# Fitting a minibinder to a greasy, charged helical surface

A helix that mixes hydrophobic and charged side chains poses an awkward chemical problem. A binder has to cover the nonpolar groups closely enough to displace water, while leaving nearby charges either solvated or paired. A 93-residue minibinder faced such a surface on the YbaB/EbfC family DNA-binding protein from Actinomadura logoneensis.

Target sequence: MGMGDLDEAANRMSIIEDQVTEYTNRLDSAFALVSSSFFVGEIGDGLGTVVINGAGDLVEVNFAPERVCETRAQELSEKLMAALASARAEKFERLRGDLKRAAREIIF

Starting binder sequence: SPARIRRRARRFFRALLRLLARLMEHGQEDEAEEILGSLSEPFRRLDPDGIDAEEFQQALQDAEDAIEDGDATALYRIAQAFEDPEDEDEDED

Modelled complex:
């Protein structure tokens, strides 16, 4: 009776540990994919786009020159910050989706 | 054996903390908090008598604080404290 309880607990822990290890391996793959990806945010009103890398750094800004010339500097700055936030949200949602896919067959 | 169960619980907990730290590095703070909350209850059920409950409860609190602070490095440090002592004992002088 007591020995059976300890064996059962050890088996449950072993199963859970294996599942966490598999989940971690799948997460490594998801993180690697996101780290090598680029995410685009639209500046709005047709002003252009921003591109961030997997670390979240801004790596590219593409302006539509005619629209930029018609836009006040403060308005452009606000729209750029919103575009950056949008690109980061896209990265966030992509990773979140990949994480949920990685977890779908794991039992905790 | 109780020692084997304790070693596995420590290994599981270390893996969990590293997972949370990776999530934090990618700005996934809400997901890290959800996972920590989801796994803390099953973890308590797995160790009614066989794990140092004080150590794990302190580490859980420290992990919650680290997530709130956005501090992934703290999570890695907490995880490092949970290295398997038996492996270290086997290599000890």
């Amino acid at each position: 009776m007591g020995m059976g309880d300890l064996d059962e607990a050890a088996n449950r822990m072993s199963i859970i540990e294996d599942q966490v290890t598999e989940y971690t391996n799948r997460l490594d793959s998801a993180f690697a994919l996101v780290s090598s990806s680029f995410f685009v945010g639209e500046i709005g009103d047709g002003l252009g786009t921003v591109v961030i890398n997997g670390a979240g750094d801004l790596v590219e800004v593409n302006f539509a020159p005619e629209r930029v010339c018609e836009t006040r500097a403060q308005e452009l700055s606000e729209k750029l910050m919103a575009a950056l936030a949008s690109a980061r949200a896209e990265k966030f949602e992509r990773l979140r989706g990949d994480l949920k896919r990685a977890a779908r067959e794991i039992i905790f | 054996s109780p020692a084997r169960i304790r070693r596995r619980a420590r290994r599981f907990f270390r893996a969990l903390l590293r997972l949370l730290a990776r999530l934090m590095e990618h700005g996934q703070e809400d997901e890290a908090e959800e996972i920590l909350g989801s796994l803390s209850e099953p973890f308590r059920r797995l160790d009614p008598d066989g794990i140092d409950a004080e150590e794990f409860q302190q580490a859980l609190q420290d992990a919650e604080d680290a997530i709130e602070d956005g501090d992934a490095t703290a999570l890695y440090r907490i995880a490092q404290a949970f290295e398997d002592p038996e492996d270290e004992d086997e290599d000890e002088d």

All structures here were computed, so every effect on binding is a prediction rather than a measurement. A script chose the mutations, and each mutant was built from and compared with the best design so far, called the reference.

## 1. Q28F

The mutation Q28F was predicted to stabilize the complex greatly. The starting binder, with glutamine at this loop position, could not be placed reliably on the target. The mutant took up a defined position, with its new phenylalanine nestled against target residues F92, L95, R96 and L99.

An aromatic ring suits such a patch, since it can cover both hydrophobic side chains and the hydrocarbon stem of an arginine. It probably supplied an anchor that the polar glutamine could not. This mutant became the reference.

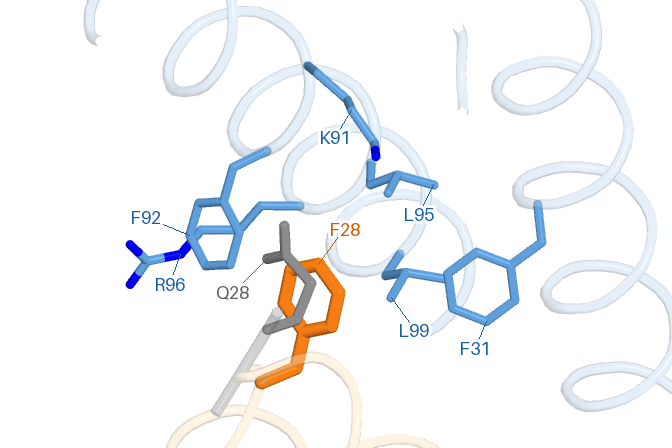
Q28F, with the old side chain in gray, the new one in orange, and target residues F31, K91, F92, L95, R96 and L99 in blue. Only one of the repeated predictions is pictured each time, with dashes for its possible hydrogen bonds; the text follows the consensus of the predictions, so the two can differ.

## 2. L19F

L19F, in the binder's first helix, was predicted to destabilize the complex severely. The leucine had rested against target Y23, and with phenylalanine in its place the binder no longer had a convincing binding mode. Both side chains are hydrophobic, so shape was the likely problem: a broad, rigid ring may not fit where a branched leucine did. The reference kept L19.

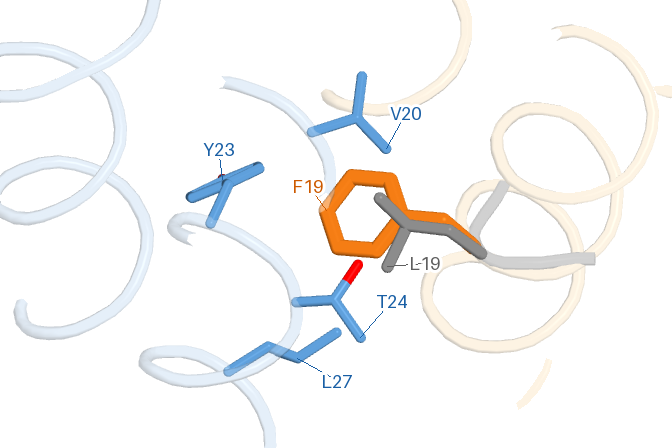
L19F beside target residues V20, Y23, T24 and L27.

## 3. F43N

Predicted stability was essentially unchanged by F43N, in the second helix. The phenylalanine had leaned on target M13, whereas the smaller, polar asparagine only grazed target R12. Binder P42 also lost its contact with target I16, but binder F12 picked up target M13, and binder E31 settled against target K100. These gains may have offset the losses. The mutation was not kept.

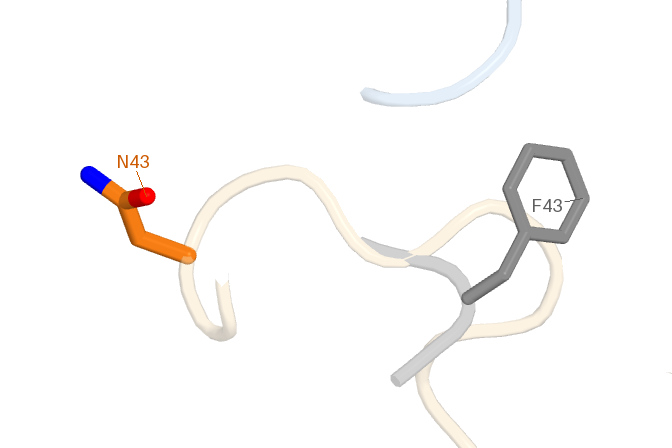
F43N, with the old binder overlaid on the new pose and no target residue near enough to draw.

## 4. E31P

With E31P, the model predicted a large destabilization of the complex. This glutamate in the second helix had formed salt bridges with target R96 and K100, and proline made no lasting contact in their place. Binder S38 also came away from target F108, although binder F12 and L46 gained contact with target M13.

Proline lacks a backbone amide hydrogen and restricts the local geometry. It may have disturbed the helix while offering the target nothing in return. The reference stayed as it was.

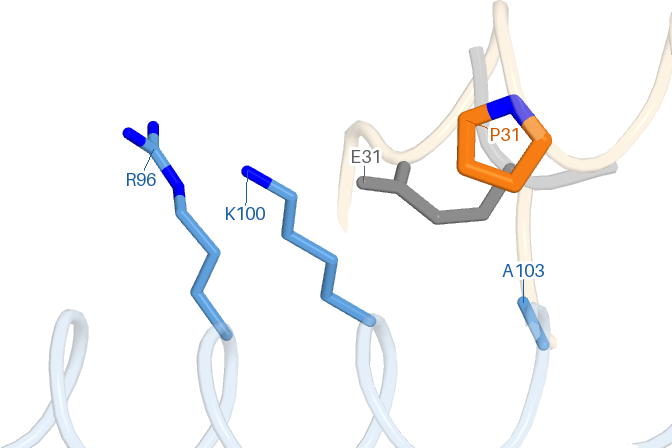
E31P with target residues R96, K100 and A103.

## 5. L23W

L23W was predicted to destabilize the complex sharply. The leucine, in the first helix, had only brushed target Y23, L27 and L99, yet the tryptophan mutant could not be docked with any certainty. Light contact does not always mean spare room, and the bulky indole probably needed more space than these residues left. The mutant was set aside.

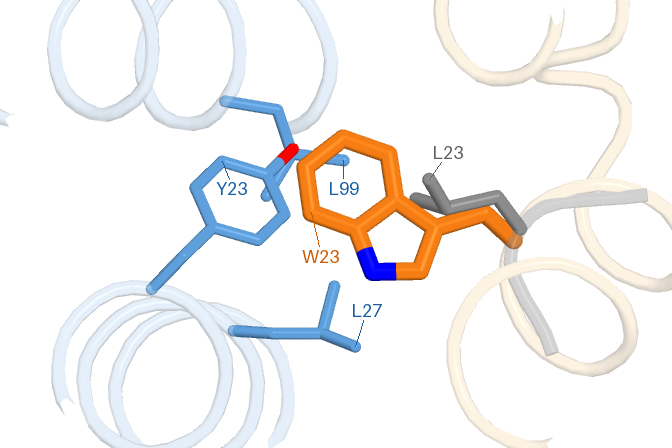
L23W laid onto the earlier design's pose, with target residues Y23, L27 and L99.

## 6. A9H

A9H made no appreciable difference to the predicted stability of the complex. The alanine, in the first helix, had scarcely reached target M13. Histidine made fuller contact with that methionine, and binder F12 met it too. The benefit of extra contact may have been cancelled by the cost of partly burying a polar imidazole ring. Alanine stayed in the reference.

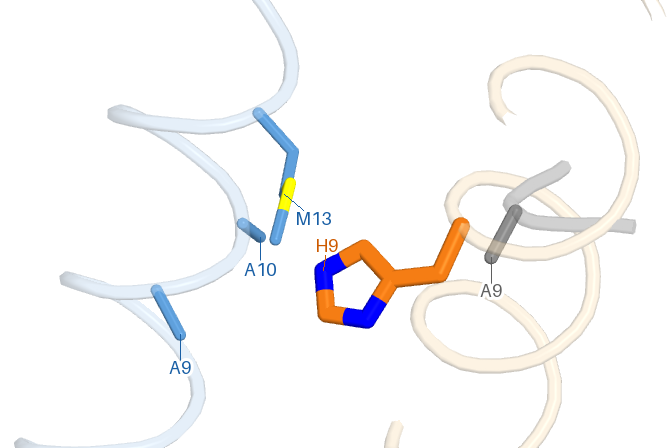
A9H on the binder, near target residues A9, A10 and M13.

## 7. D30E

The prediction for D30E, near the start of the second helix, was neutral. The aspartate had no consistent partner on the target, while glutamate, longer by a methylene, formed a salt bridge with target R96. Exposed ion pairs often yield little, because water already solvates both charges and pairing restrains flexible side chains. That may have been the case here, and the mutation was not carried forward.

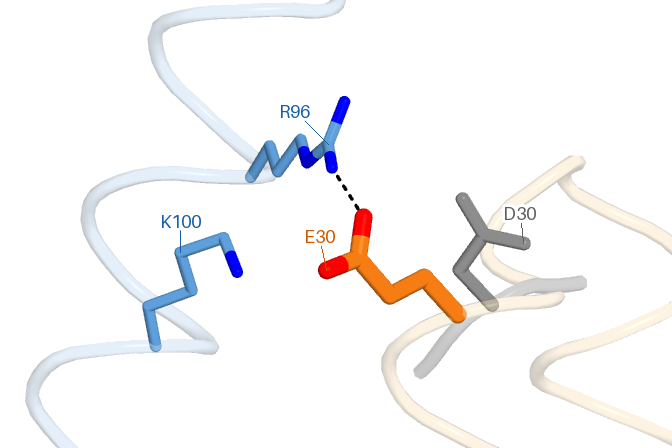
D30E with target residues R96 and K100.

## 8. E31L

E31L was predicted to stabilize the complex. The binder gave up its glutamate's salt bridges to target R96 and K100, and the leucine instead lay against target L99 and K100. In the first helix, binder L23 also made firmer contact with target L27.

Although the neighboring charges made glutamate look like a natural match, lysine has a long hydrocarbon stem, which can form a hydrophobic surface with an adjacent leucine. The binder's new leucine apparently exploited that surface and, unlike proline, is well suited to a helix. The new reference carried Q28F and E31L.

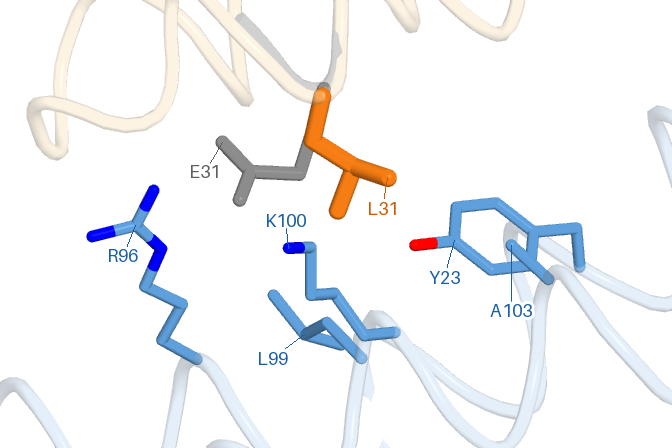
E31L among target residues Y23, R96, L99, K100 and A103.

## 9. Q57R

Q57R left the modeled complex about as stable as before. This position lay in the third helix, where neither glutamine nor arginine engaged the target in any sustained way. The added positive charge presumably had no partner within reach, and the mutation was dropped.

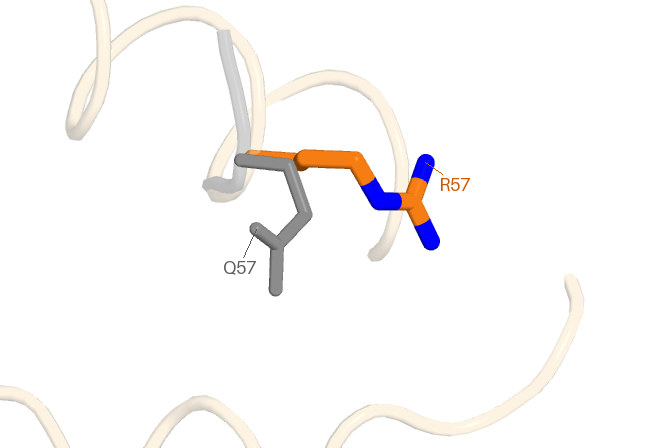
Q57R, with no target residue close enough to be shown.

## 10. L23Y

A strong destabilization of the complex was predicted for L23Y. Tyrosine preserved the leucine's contact with target L27, and the first helix even added contacts, from binder L16 to target V20 and from binder R22 to target L27.

The losses fell on the second helix, where binder E34 parted from target F108, and binder I35 and L39 from target I107. The larger ring may have changed how the binder sat, loosening its hold on the target's C-terminal end. Leucine was retained.

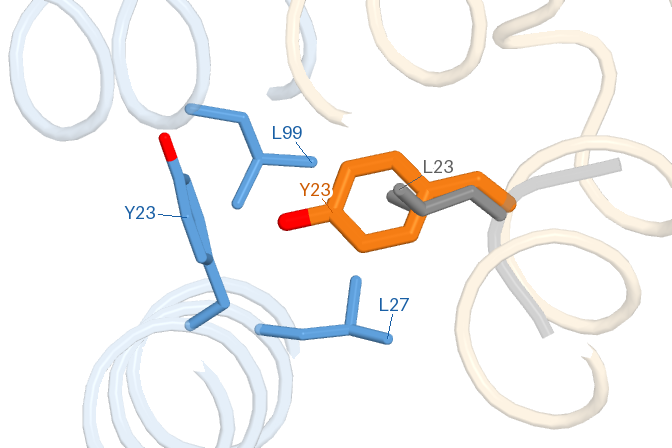
L23Y with target residues Y23, L27 and L99.

## 11. L23W

L23W, now made in the reference containing E31L, was again predicted to destabilize the complex greatly. Leucine had been in contact with target L27, while tryptophan left the binder without a dependable placement. Taken with the tyrosine result, this suggested that position 23 had too little room for a large aromatic side chain. The reference did not change.

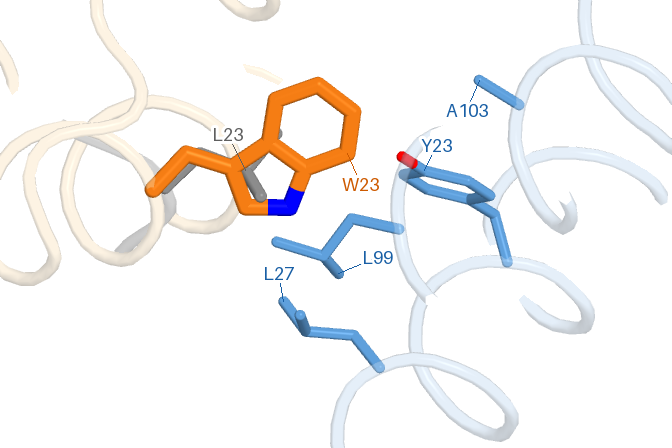
L23W with target residues Y23, L27, L99 and A103.

## 12. R22L

R22L, in the first helix, was predicted to destabilize the complex. The arginine's salt bridge with target D28 gave way to hydrophobic contacts between leucine and target L27 and F31.

This resembled the trade made by E31L, but had the opposite result. The charge pair with target D28 was apparently worth more than the added packing, perhaps because it helped hold the helix in register. The binder kept R22.

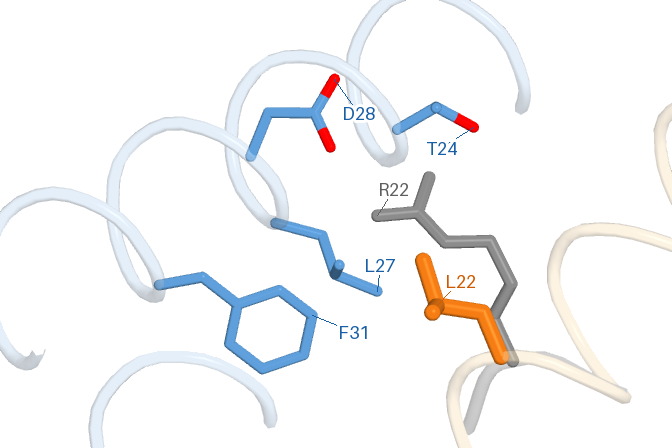
R22L beside target residues T24, L27, D28 and F31.

## 13. F43Y

F43Y was predicted neither to stabilize nor to destabilize the complex appreciably. Tyrosine sat against target M13 as phenylalanine had, and binder L16 gained a contact with target V20. Since asparagine had also been tolerated here, position 43 seemed to contribute little that depended on its side chain. The mutation was not adopted.

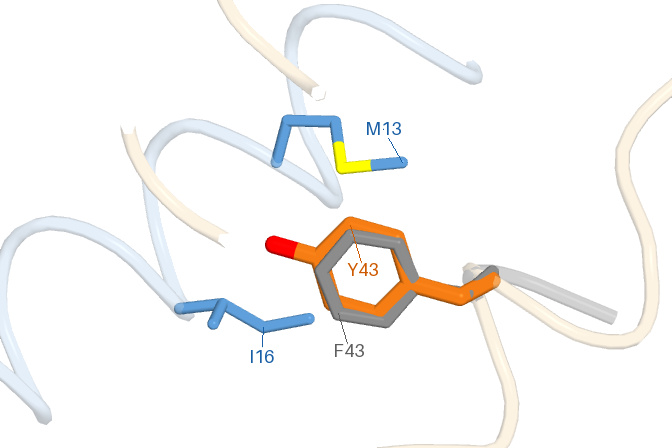
F43Y with target residues M13 and I16.

## 14. F12Y

Computed stability held roughly level with F12Y, in the first helix. Phenylalanine had covered target I16, E17 and V20. Tyrosine stayed against E17 and hydrogen-bonded to it, but lost the hydrophobic partners. Elsewhere, binder L16 reached target V20, and binder P42 reached target R12. The new interactions seem only to have made up for the lost packing, and the reference was unchanged.

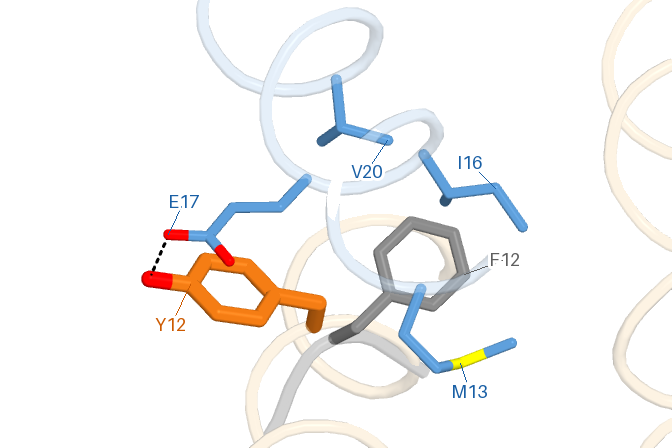
F12Y among target residues M13, I16, E17 and V20.

## 15. F12L

The model predicted that F12L would stabilize the complex. Leucine maintained the ring's contacts with target I16, E17 and V20 and added target M13, which binder R8 now also touched.

A smaller side chain can sometimes fit a surface more completely. The branched leucine probably settled between these turns of the target helix more easily than a flat ring did. F12L joined Q28F and E31L in the reference.

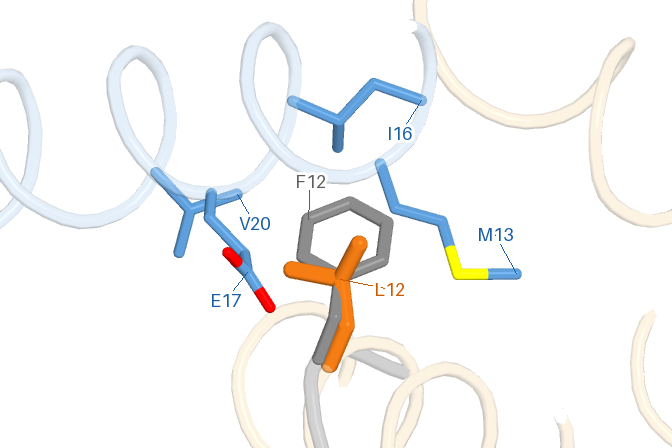
F12L among target residues M13, I16, E17 and V20.

## 16. L19R

L19R was predicted to destabilize the complex by a wide margin. Where leucine had met target Y23, arginine lay along target T24 and L27 and formed a salt bridge with target D28, and the whole binder shifted. Binder L16 now contacted target Y23, and binder R22 and L23 contacted target F31.

In the process, binder R8 lost its hydrogen bond to target S14, binder L12 left target I16, and binder R22 lost its own salt bridge with target D28. The new arginine may have competed for that aspartate and drawn the helix out of register. Like phenylalanine, it seemed unable to reproduce leucine's fit, so L19 stayed.

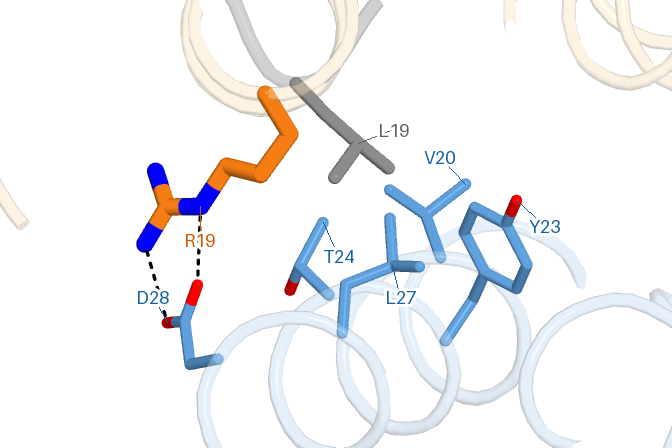
L19R with target residues V20, Y23, T24, L27 and D28.

## 17. L12W

For L12W, the prediction was a destabilized complex. Tryptophan still contacted target M13, I16 and E17, but target V20 passed to binder L16. Binder R8 lost its contact with target M13 and its hydrogen bond to target S14, merely resting against the serine instead, and binder I35 separated from target F108.

A new salt bridge from binder R11 to target E17 did not make up the difference. The large indole probably disturbed its neighbors, and the reference kept leucine.

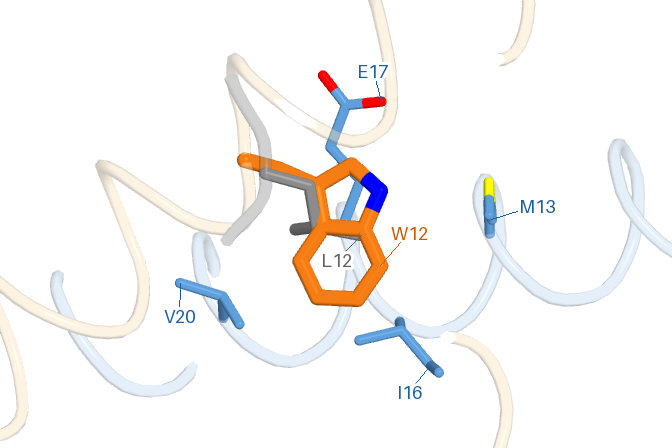
L12W among target residues M13, I16, E17 and V20.

## The final design

The best design overall was mutant 15, which carried Q28F, E31L and F12L. Its interface was modeled with confidence, and it was predicted to form a far more stable complex than the starting binder.

Final binder sequence: SPARIRRRARRLFRALLRLLARLMEHGFEDLAEEILGSLSEPFRRLDPDGIDAEEFQQALQDAEDAIEDGDATALYRIAQAFEDPEDEDEDED

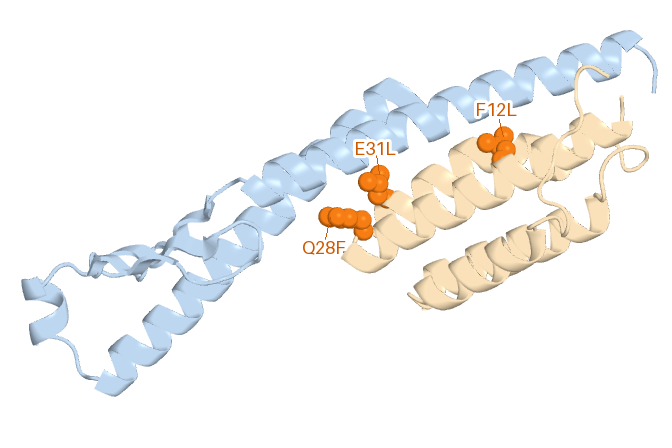
The whole final complex, with the target in pale blue, the binder in pale orange and the side chains changed by Q28F, E31L and F12L as orange spheres.

## What this target wants from a binder

The predictions favored a largely hydrophobic face built from the binder's first two helices and the loop between them. The largest gain came from phenylalanine at loop position 28, against target F92, L95, R96 and L99. Nearby, position 31 did best as leucine, against target L99 and K100. Binder E34, I35, S38 and L39 covered the region around target I107 and F108, although these positions were never varied.

Along the first helix, the models preferred leucine at position 12 for target M13, I16, E17 and V20, at position 19 for target Y23, and at position 23 for target Y23 and L27. Arginines flanked this strip. Binder R22 paired with target D28 and fared better than leucine, while the unvaried binder R8 paired with target E17 and hydrogen-bonded to target S14.

The predictions argued against aromatic rings in place of those first-helix leucines, arginine at position 19 and proline at position 31. The mutations tried at binder positions 9, 30, 43 and 57 made little difference. Overall, the favored binder had an aromatic anchor in the loop, medium-sized aliphatic side chains where the helices met, and positive charges beside the target's acidic residues.